# Changing a minibinder against a bacterial ROK family protein

The target is a bacterial ROK family protein: MSFFEVEYNKMANRCANRLSLKDKKDGLAVFAAINVKVERVDPIFEAYCREIAYLIYNVQAVIDMTRVVIGGGISAQEIVVQEIERQYQIILDALG

The starting binder is: SPLPPVVMDERIARKFLRLVRRLKRQGNIMQIKLLIHWLNQALERNGFGEEYEKDVEDIEDLDEVVEAAEEIIEFMRKNGVKLSMVINLFGSQ

A model of the two together, with the target as the first chain:
Amino acid sequence: MSFFEVEYNKMANRCANRLSLKDKKDGLAVFAAINVKVERVDPIFEAYCREIAYLIYNVQAVIDMTRVVIGGGISAQEIVVQEIERQYQIILDALG
Amino acid sequence: SPLPPVVMDERIARKFLRLVRRLKRQGNIMQIKLLIHWLNQALERNGFGEEYEKDVEDIEDLDEVVEAAEEIIEFMRKNGVKLSMVINLFGSQ
């Protein structure tokens, strides 16, 4: 399990705790709350995606990456990719 | 179609070292860890075994994580490791 996946799972567990879920491993309930932007979990999800977007920004500054593939051999959830892209655009607009 | 791979040569290594030093000044241990794990993925794709990767997940000391980043960059430079144009969040590909 990659460090990126470990950090994603930590983020999801924090969301489950903020939702007071009986099953802290109920990924569907966490994902559903993220999809509708539940106030107590949305900032946790955004912060994770912002860290990934910062990595992409920093690596892009060193090398010219023309394509970034997120999800590897496992299909990434569409909202994760969309939020990383949204955070990346925010960074670009702020820093250039 | 993919672009030609970027090689961790002296020029690229200097740029990554400047990035690591900037992150160190910011106290941003998480970004240095994320960078190291991206570099570990490049090592795997270039056929290097796990013994050359840096395992920094549980390190809390900023100076130790910075040293790990410097060591992996220098190793990659000496061996002409090709950098990935890909970041894999889930699984190793």

All structures and outcomes here are computed rather than measured, with each effect judged at the predicted binding interface.

1. Problem: Is changing the binder's glutamate 57 to leucine predicted to be harmful or helpful? Solution: Neither, apparently, so the starting design remains the running best. In this loop, Glu57 rests against target Phe3, and leucine reaches target Val6 as well. Meanwhile, binder Leu89 loses its backbone hydrogen bonds to target Ser2 and Glu5, which may offset the added nonpolar contact.

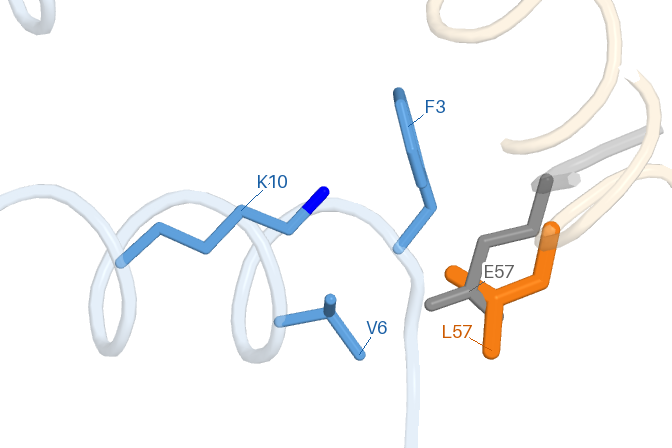
Glutamate 57 to leucine, with the old side chain in gray, the new one in orange, and target Phe3, Val6 and Lys10 in blue. Here and below, any dashes link polar atoms that lie close in one sampled model; the discussion ignores those that don't recur across predictions.

2. Problem: If you tried arginine 22 to lysine, methionine 30 to phenylalanine, leucine 83 to tyrosine and valine 86 to alanine in the binder, what outcome would you anticipate? Solution: Essentially no change in predicted binding, and the mutant is set aside. Binder Phe30, in the second helix, extends from target Phe3 to Glu7 and Glu51, and Tyr83 settles against target Ile63. However, binder Lys22 lacks arginine's hydrogen bond to target Asn58, so gains and losses may cancel.

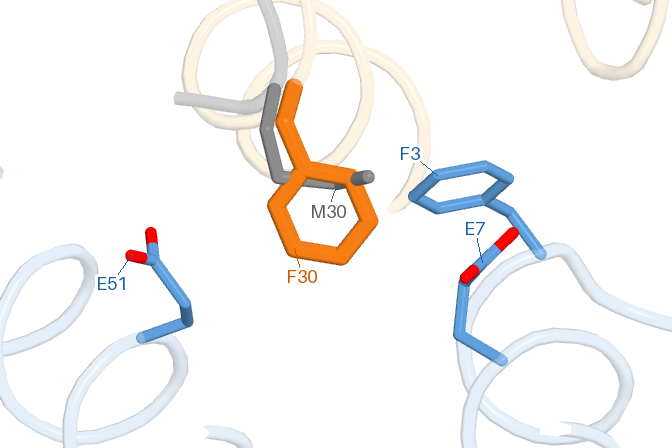
Methionine 30 to phenylalanine, beside target Phe3, Glu7 and Glu51.

3. Problem: Does changing the binder's glutamine 93 to asparagine improve predicted binding, or is it a liability? Solution: Neither; it's neutral, and Gln93 stays. At this end of the chain, neither amide keeps a lasting contact with the target, so shortening the side chain probably has little to affect.

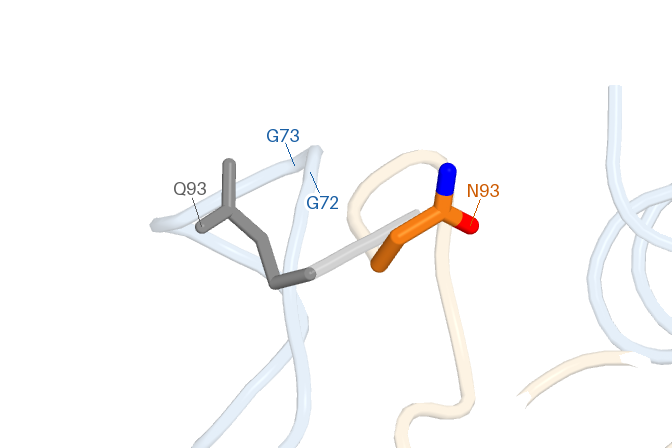
Glutamine 93 to asparagine, with target Gly72 and Gly73.

4. Problem: Is changing the binder's histidine 37 to glutamate harmful or helpful? Solution: Helpful, the prediction says, and this mutant becomes the running best. From the second helix, His37 lies against target Phe3 and Phe4; glutamate keeps both and adds Ser2. These residues sit at the start of a target helix, where exposed backbone amides often welcome a negative charge, which may explain the gain. Elsewhere, binder Val56 replaces Glu57 against target Phe3.

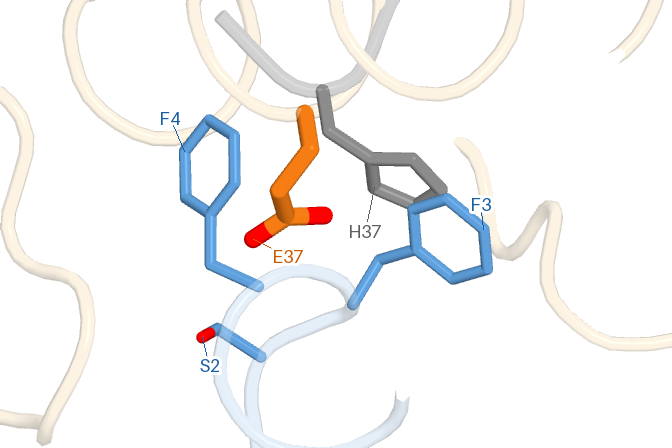
Histidine 37 to glutamate, beside target Ser2, Phe3 and Phe4.

5. Problem: What would you anticipate from changing the binder's new glutamate 37 to proline? Solution: Essentially no change in modelled binding, so Glu37 is retained. Proline gives up target Ser2 but still touches Phe3 and Phe4, while binder Trp38 gains target Phe4 and binder Ile87 gains target Leu55. Since uncharged proline does about as well, charge cannot be essential here; the rearranged packing may make up for it.

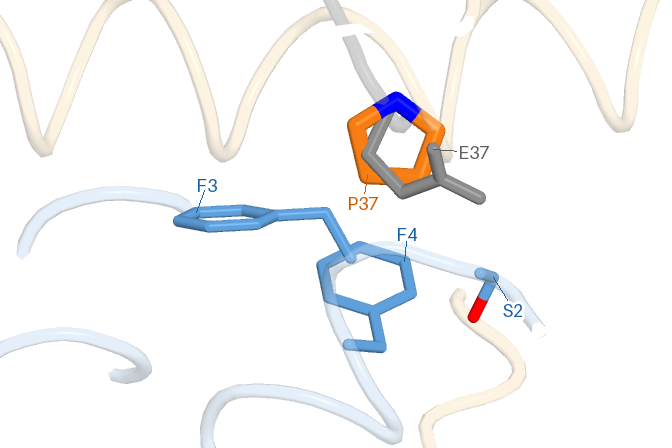
Glutamate 37 to proline, beside target Ser2, Phe3 and Phe4.

6. Problem: Does changing the binder's methionine 85 to isoleucine improve binding, or is it a liability? Solution: It improves predicted binding, and Ile85 joins the running best. This loop residue trades packing against target Ile63 and Val68 for Val69, keeping Met65, Arg67 and its backbone hydrogen bond with Val69. Binder Val86 now meets target Val69 too, and the binder's Gly91 backbone bonds to target Glu5. Isoleucine may help this stretch lie along the target's strand.

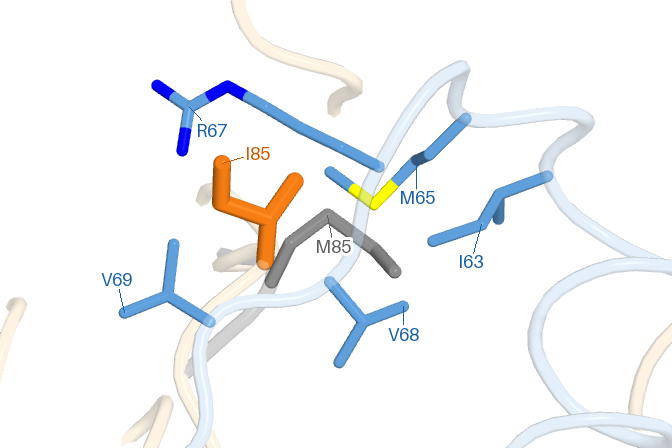
Methionine 85 to isoleucine, among target Ile63, Met65, Arg67, Val68 and Val69.

7. Problem: Is changing the binder's isoleucine 85 to leucine expected to harm or help? Solution: Neither, apparently, and Ile85 stays. Leucine keeps the backbone bond and the contact with target Met65, but shifts its packing from target Arg67 and Val69 to Val59, Gln60, Ile63 and Val68. The contacts just gained by binder Val86 and Gly91 disappear. Different hydrophobic arrangements seem to serve about equally well here.

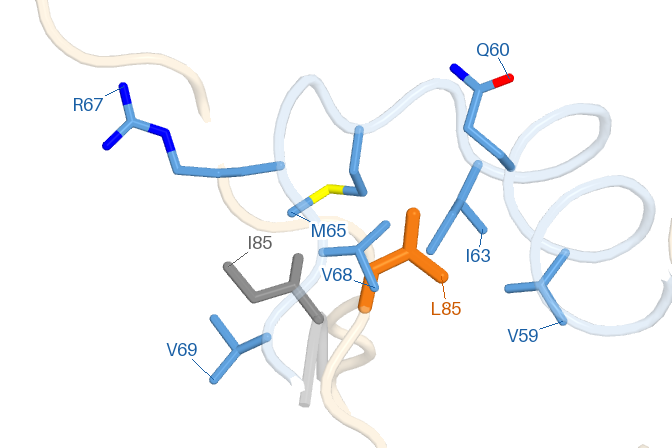
Isoleucine 85 to leucine, among target Val59, Gln60, Ile63, Met65 and Val69.

8. Problem: If you tried phenylalanine 90 to serine in the binder, what would you expect for binding? Solution: Essentially no computed change, so Phe90 remains. In its loop, Phe90 leans on target Tyr8 and Ile74 and shares a backbone hydrogen bond with target Gly73. Serine touches target Glu5 instead. The contacts do not explain why losing the ring costs so little.

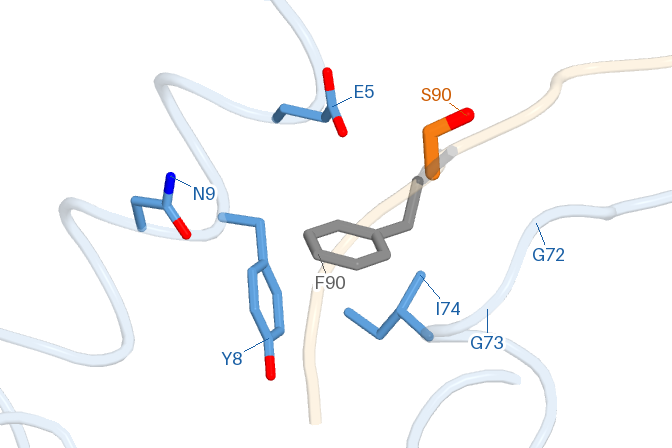
Phenylalanine 90 to serine, with target Glu5, Tyr8, Gly73 and Ile74.

9. Problem: Does changing the binder's tryptophan 38 to tyrosine improve modelled binding, or is it a liability? Solution: Neither; it's neutral, and Trp38 is kept. Tryptophan reaches from the second helix to target Val59 and Ile63, whereas tyrosine reaches only Val59. The smaller aromatic ring appears to cover enough of this hydrophobic patch.

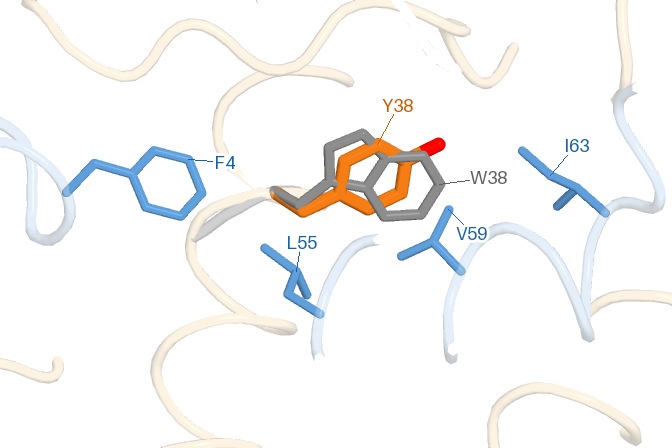
Tryptophan 38 to tyrosine, with target Phe4, Leu55, Val59 and Ile63.

10. Problem: Is it harmful or helpful to combine leucine 34 to isoleucine, glutamate 57 to tryptophan, leucine 83 to tyrosine and leucine 89 to alanine in the binder? Solution: Very harmful, by prediction, and the mutant is dropped. Binder Leu89 nestles among target Phe4, Ile52 and Ile70 and pairs its backbone with target Gly71; alanine loses that bond and only grazes Phe4 and Gly71. Binder position 34 also loses target Glu51, and added contacts from Trp57 and Tyr83 fail to compensate. Emptying the hydrophobic site around Leu89 is a plausible cause, but that change is not tested alone.

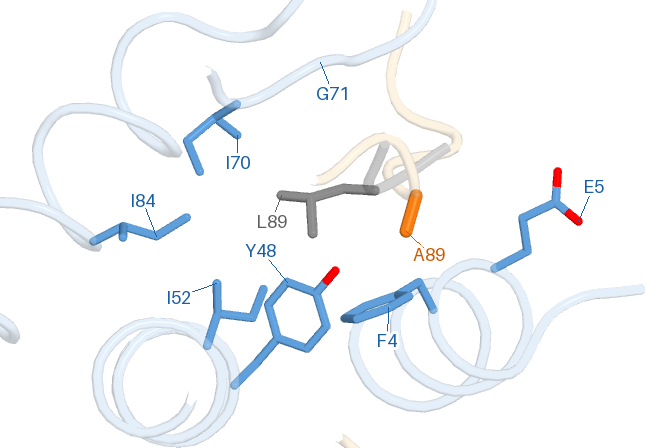
Leucine 89 to alanine, among target Phe4, Ile52, Ile70 and Gly71.

11. Problem: What outcome would you anticipate from changing the binder's isoleucine 12 to leucine? Solution: Essentially no change in predicted binding, so Ile12 stays. From the first helix, isoleucine merely brushes target Val62 and Ile63, while leucine sits more fully against them. The bond from binder Gly91 to target Glu5 is lost, perhaps cancelling a small benefit.

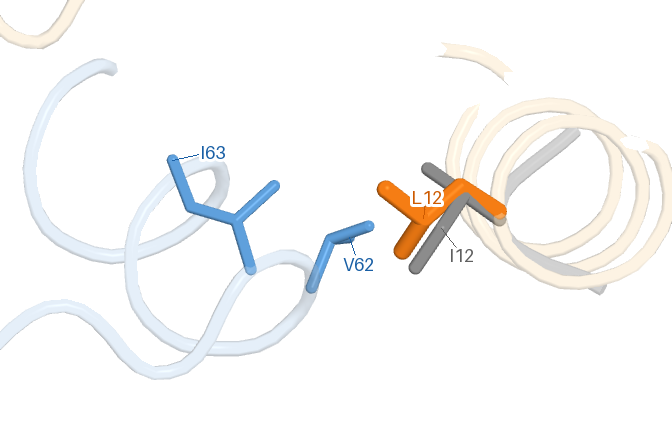
Isoleucine 12 to leucine, beside target Val62 and Ile63.

12. Problem: Does changing the binder's leucine 35 to isoleucine improve binding, or is it a liability? Solution: Neither; it's predicted to be neutral, and the running best stands. Leu35, in the second helix, only skims target Leu55 and Val59, and isoleucine skims Leu55 alone. A similar side chain at such a marginal contact probably matters little, even though binder Gln31 gains a hydrogen bond to target Asn58.

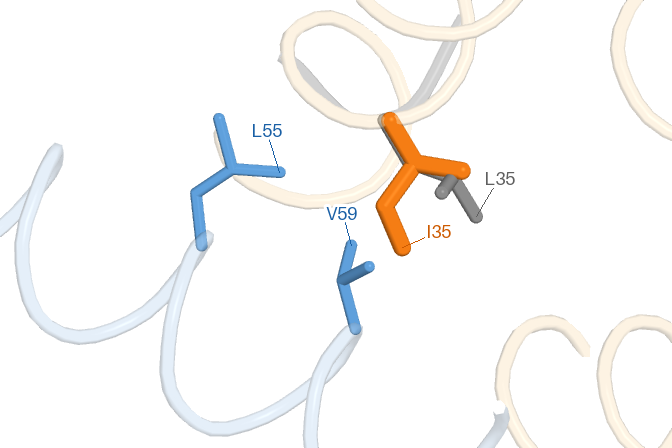
Leucine 35 to isoleucine, near target Leu55 and Val59.

13. Problem: Is changing the binder's leucine 35 to alanine predicted to be harmful or helpful? Solution: Neither, apparently, and Leu35 is again retained. Alanine loses the faint contact with target Val59 and still grazes Leu55. That most of the side chain can go supports the idea that it contributes little to the interface.

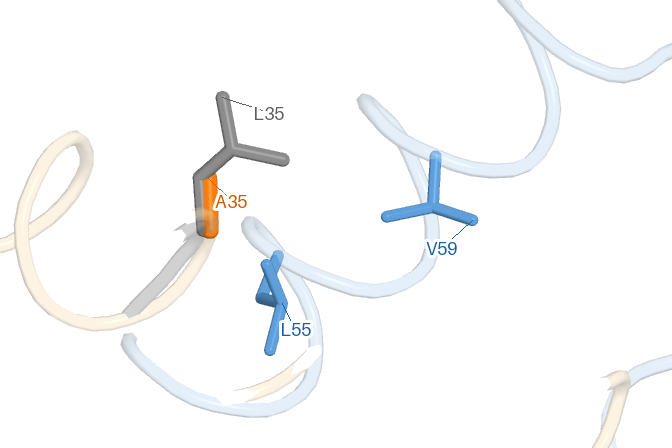
Leucine 35 to alanine, near target Leu55 and Val59.

14. Problem: If you tried phenylalanine 16 to asparagine in the binder, what would you anticipate? Solution: Essentially no change in computed binding, so Phe16 stays. In the first helix, the ring covers target Val62 and Ile63, while asparagine keeps only Val62. New contacts may compensate: binder Leu3 meets target Met65, and binder Lys15 forms a hydrogen bond to the backbone of target Val62.

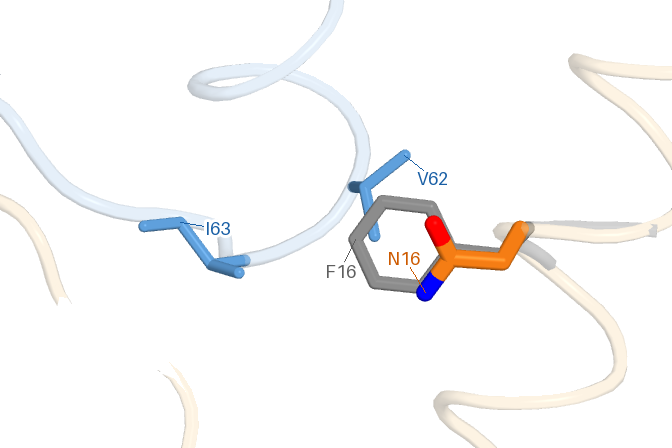
Phenylalanine 16 to asparagine, beside target Val62 and Ile63.

15. Problem: Does combining arginine 22 to glutamine, leucine 35 to glutamate, leucine 83 to valine and phenylalanine 90 to leucine in the binder improve binding, or is it a liability? Solution: It's a predicted liability, and none of the changes is kept. Binder Gln22 loses the hydrogen bond to target Asn58, and Glu35 brings a charged side chain against nonpolar target Leu55. Binder Leu90 preserves phenylalanine's contacts, and position 83 stays marginal. The mismatched charge and the lost bond are both suspects, although mutant 2 loses the same bond without a net decline.

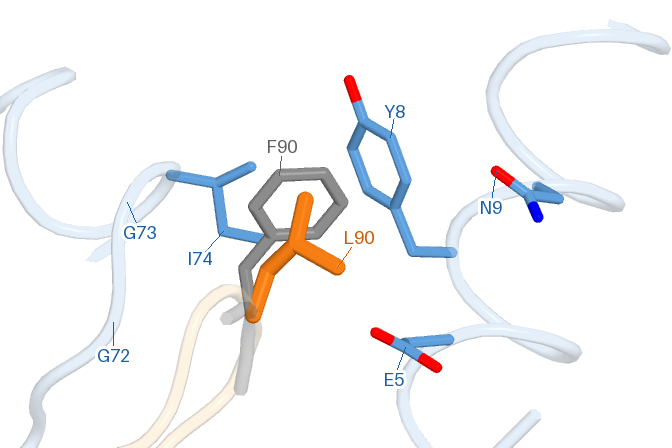
Phenylalanine 90 to leucine, with target Glu5, Tyr8, Gly73 and Ile74.

16. Problem: Is it harmful or helpful to combine proline 5 to serine, methionine 30 to leucine, isoleucine 85 to methionine and phenylalanine 90 to serine in the binder? Solution: Helpful, according to the prediction, and this mutant becomes the running best. Binder Met85 exchanges packing against target Arg67 and Val69 for Ile56, Val59, Ile63 and Val68, keeping Met65 and its backbone bond. Binder Ser90 loses target Tyr8 but holds Ile74 and bonds to the Gly73 backbone, while Leu30 keeps methionine's partners. Binder Ser5 hardly reaches target Met65, but its neighbors Leu3 and Pro4 now meet target Val69 and Met65, respectively. Methionine trails isoleucine in mutant 6 and Ser90 alone is neutral, so the gain may depend on the combination.

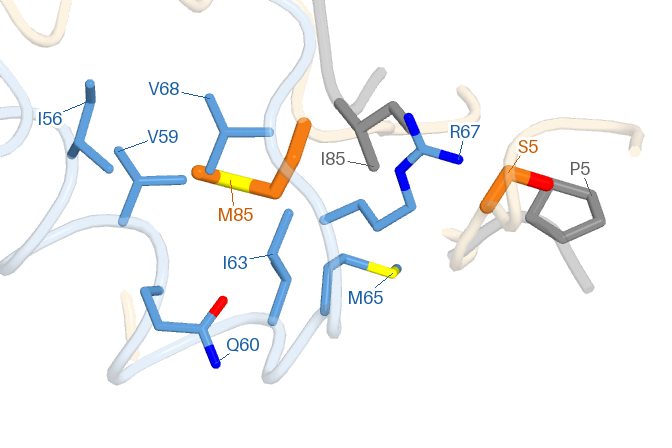
Isoleucine 85 to methionine and proline 5 to serine, with target Ile56, Val59, Ile63, Met65 and Val68.

Mutant 16 is the best design overall, and is predicted to bind far better than the start, with a confidently modelled interface. It carries Ser5, Leu30, Glu37 and Ser90, with position 85 back at its original methionine.

Its sequence is: SPLPSVVMDERIARKFLRLVRRLKRQGNILQIKLLIEWLNQALERNGFGEEYEKDVEDIEDLDEVVEAAEEIIEFMRKNGVKLSMVINLSGSQ

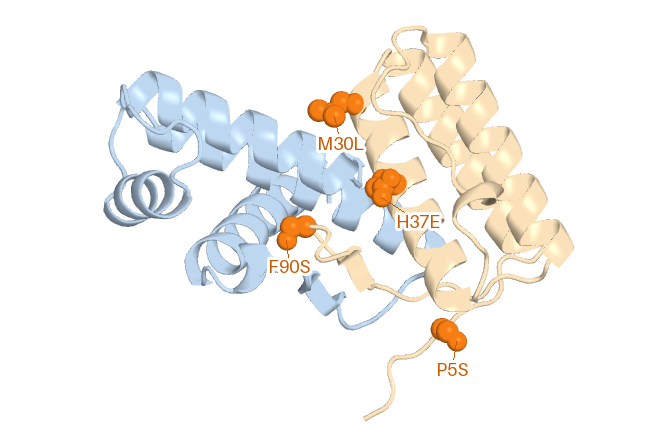
The final complex, with the target in pale blue, the binder in pale orange, and side chains that differ from the start as orange spheres.

What does this target want from a binder? The predictions favor an extended segment that pairs its backbone with target Val69 and Gly71 while presenting hydrophobic side chains. Binder Met85, Ile87 and Leu89 do this, with Leu89 finally lying against target Ile52, Ile70 and Ile74. Position 85 suits methionine, isoleucine or leucine, with the preference apparently depending on its surroundings, and position 90 need not be aromatic.

In the binder's second helix, the favored design places nonpolar Leu30 and Leu34 against target Phe3, an aromatic residue at 38 against target Val59, and Gln31 in hydrogen bonds with target Glu51 and the Leu55 backbone. At binder position 37, glutamate is favored over histidine, with proline about as good as glutamate. The binder's first helix covers target Val62 and Ile63 and tolerates variation at 12 and 16, while its Arg22 bonds to target Asn58.

The predictions caution against shrinking binder Leu89, and against putting a charge at position 35 while giving up Arg22, though both warnings come from mutants with several changes. They also suggest that extra contact from binder positions 12 or 57 brings little by itself.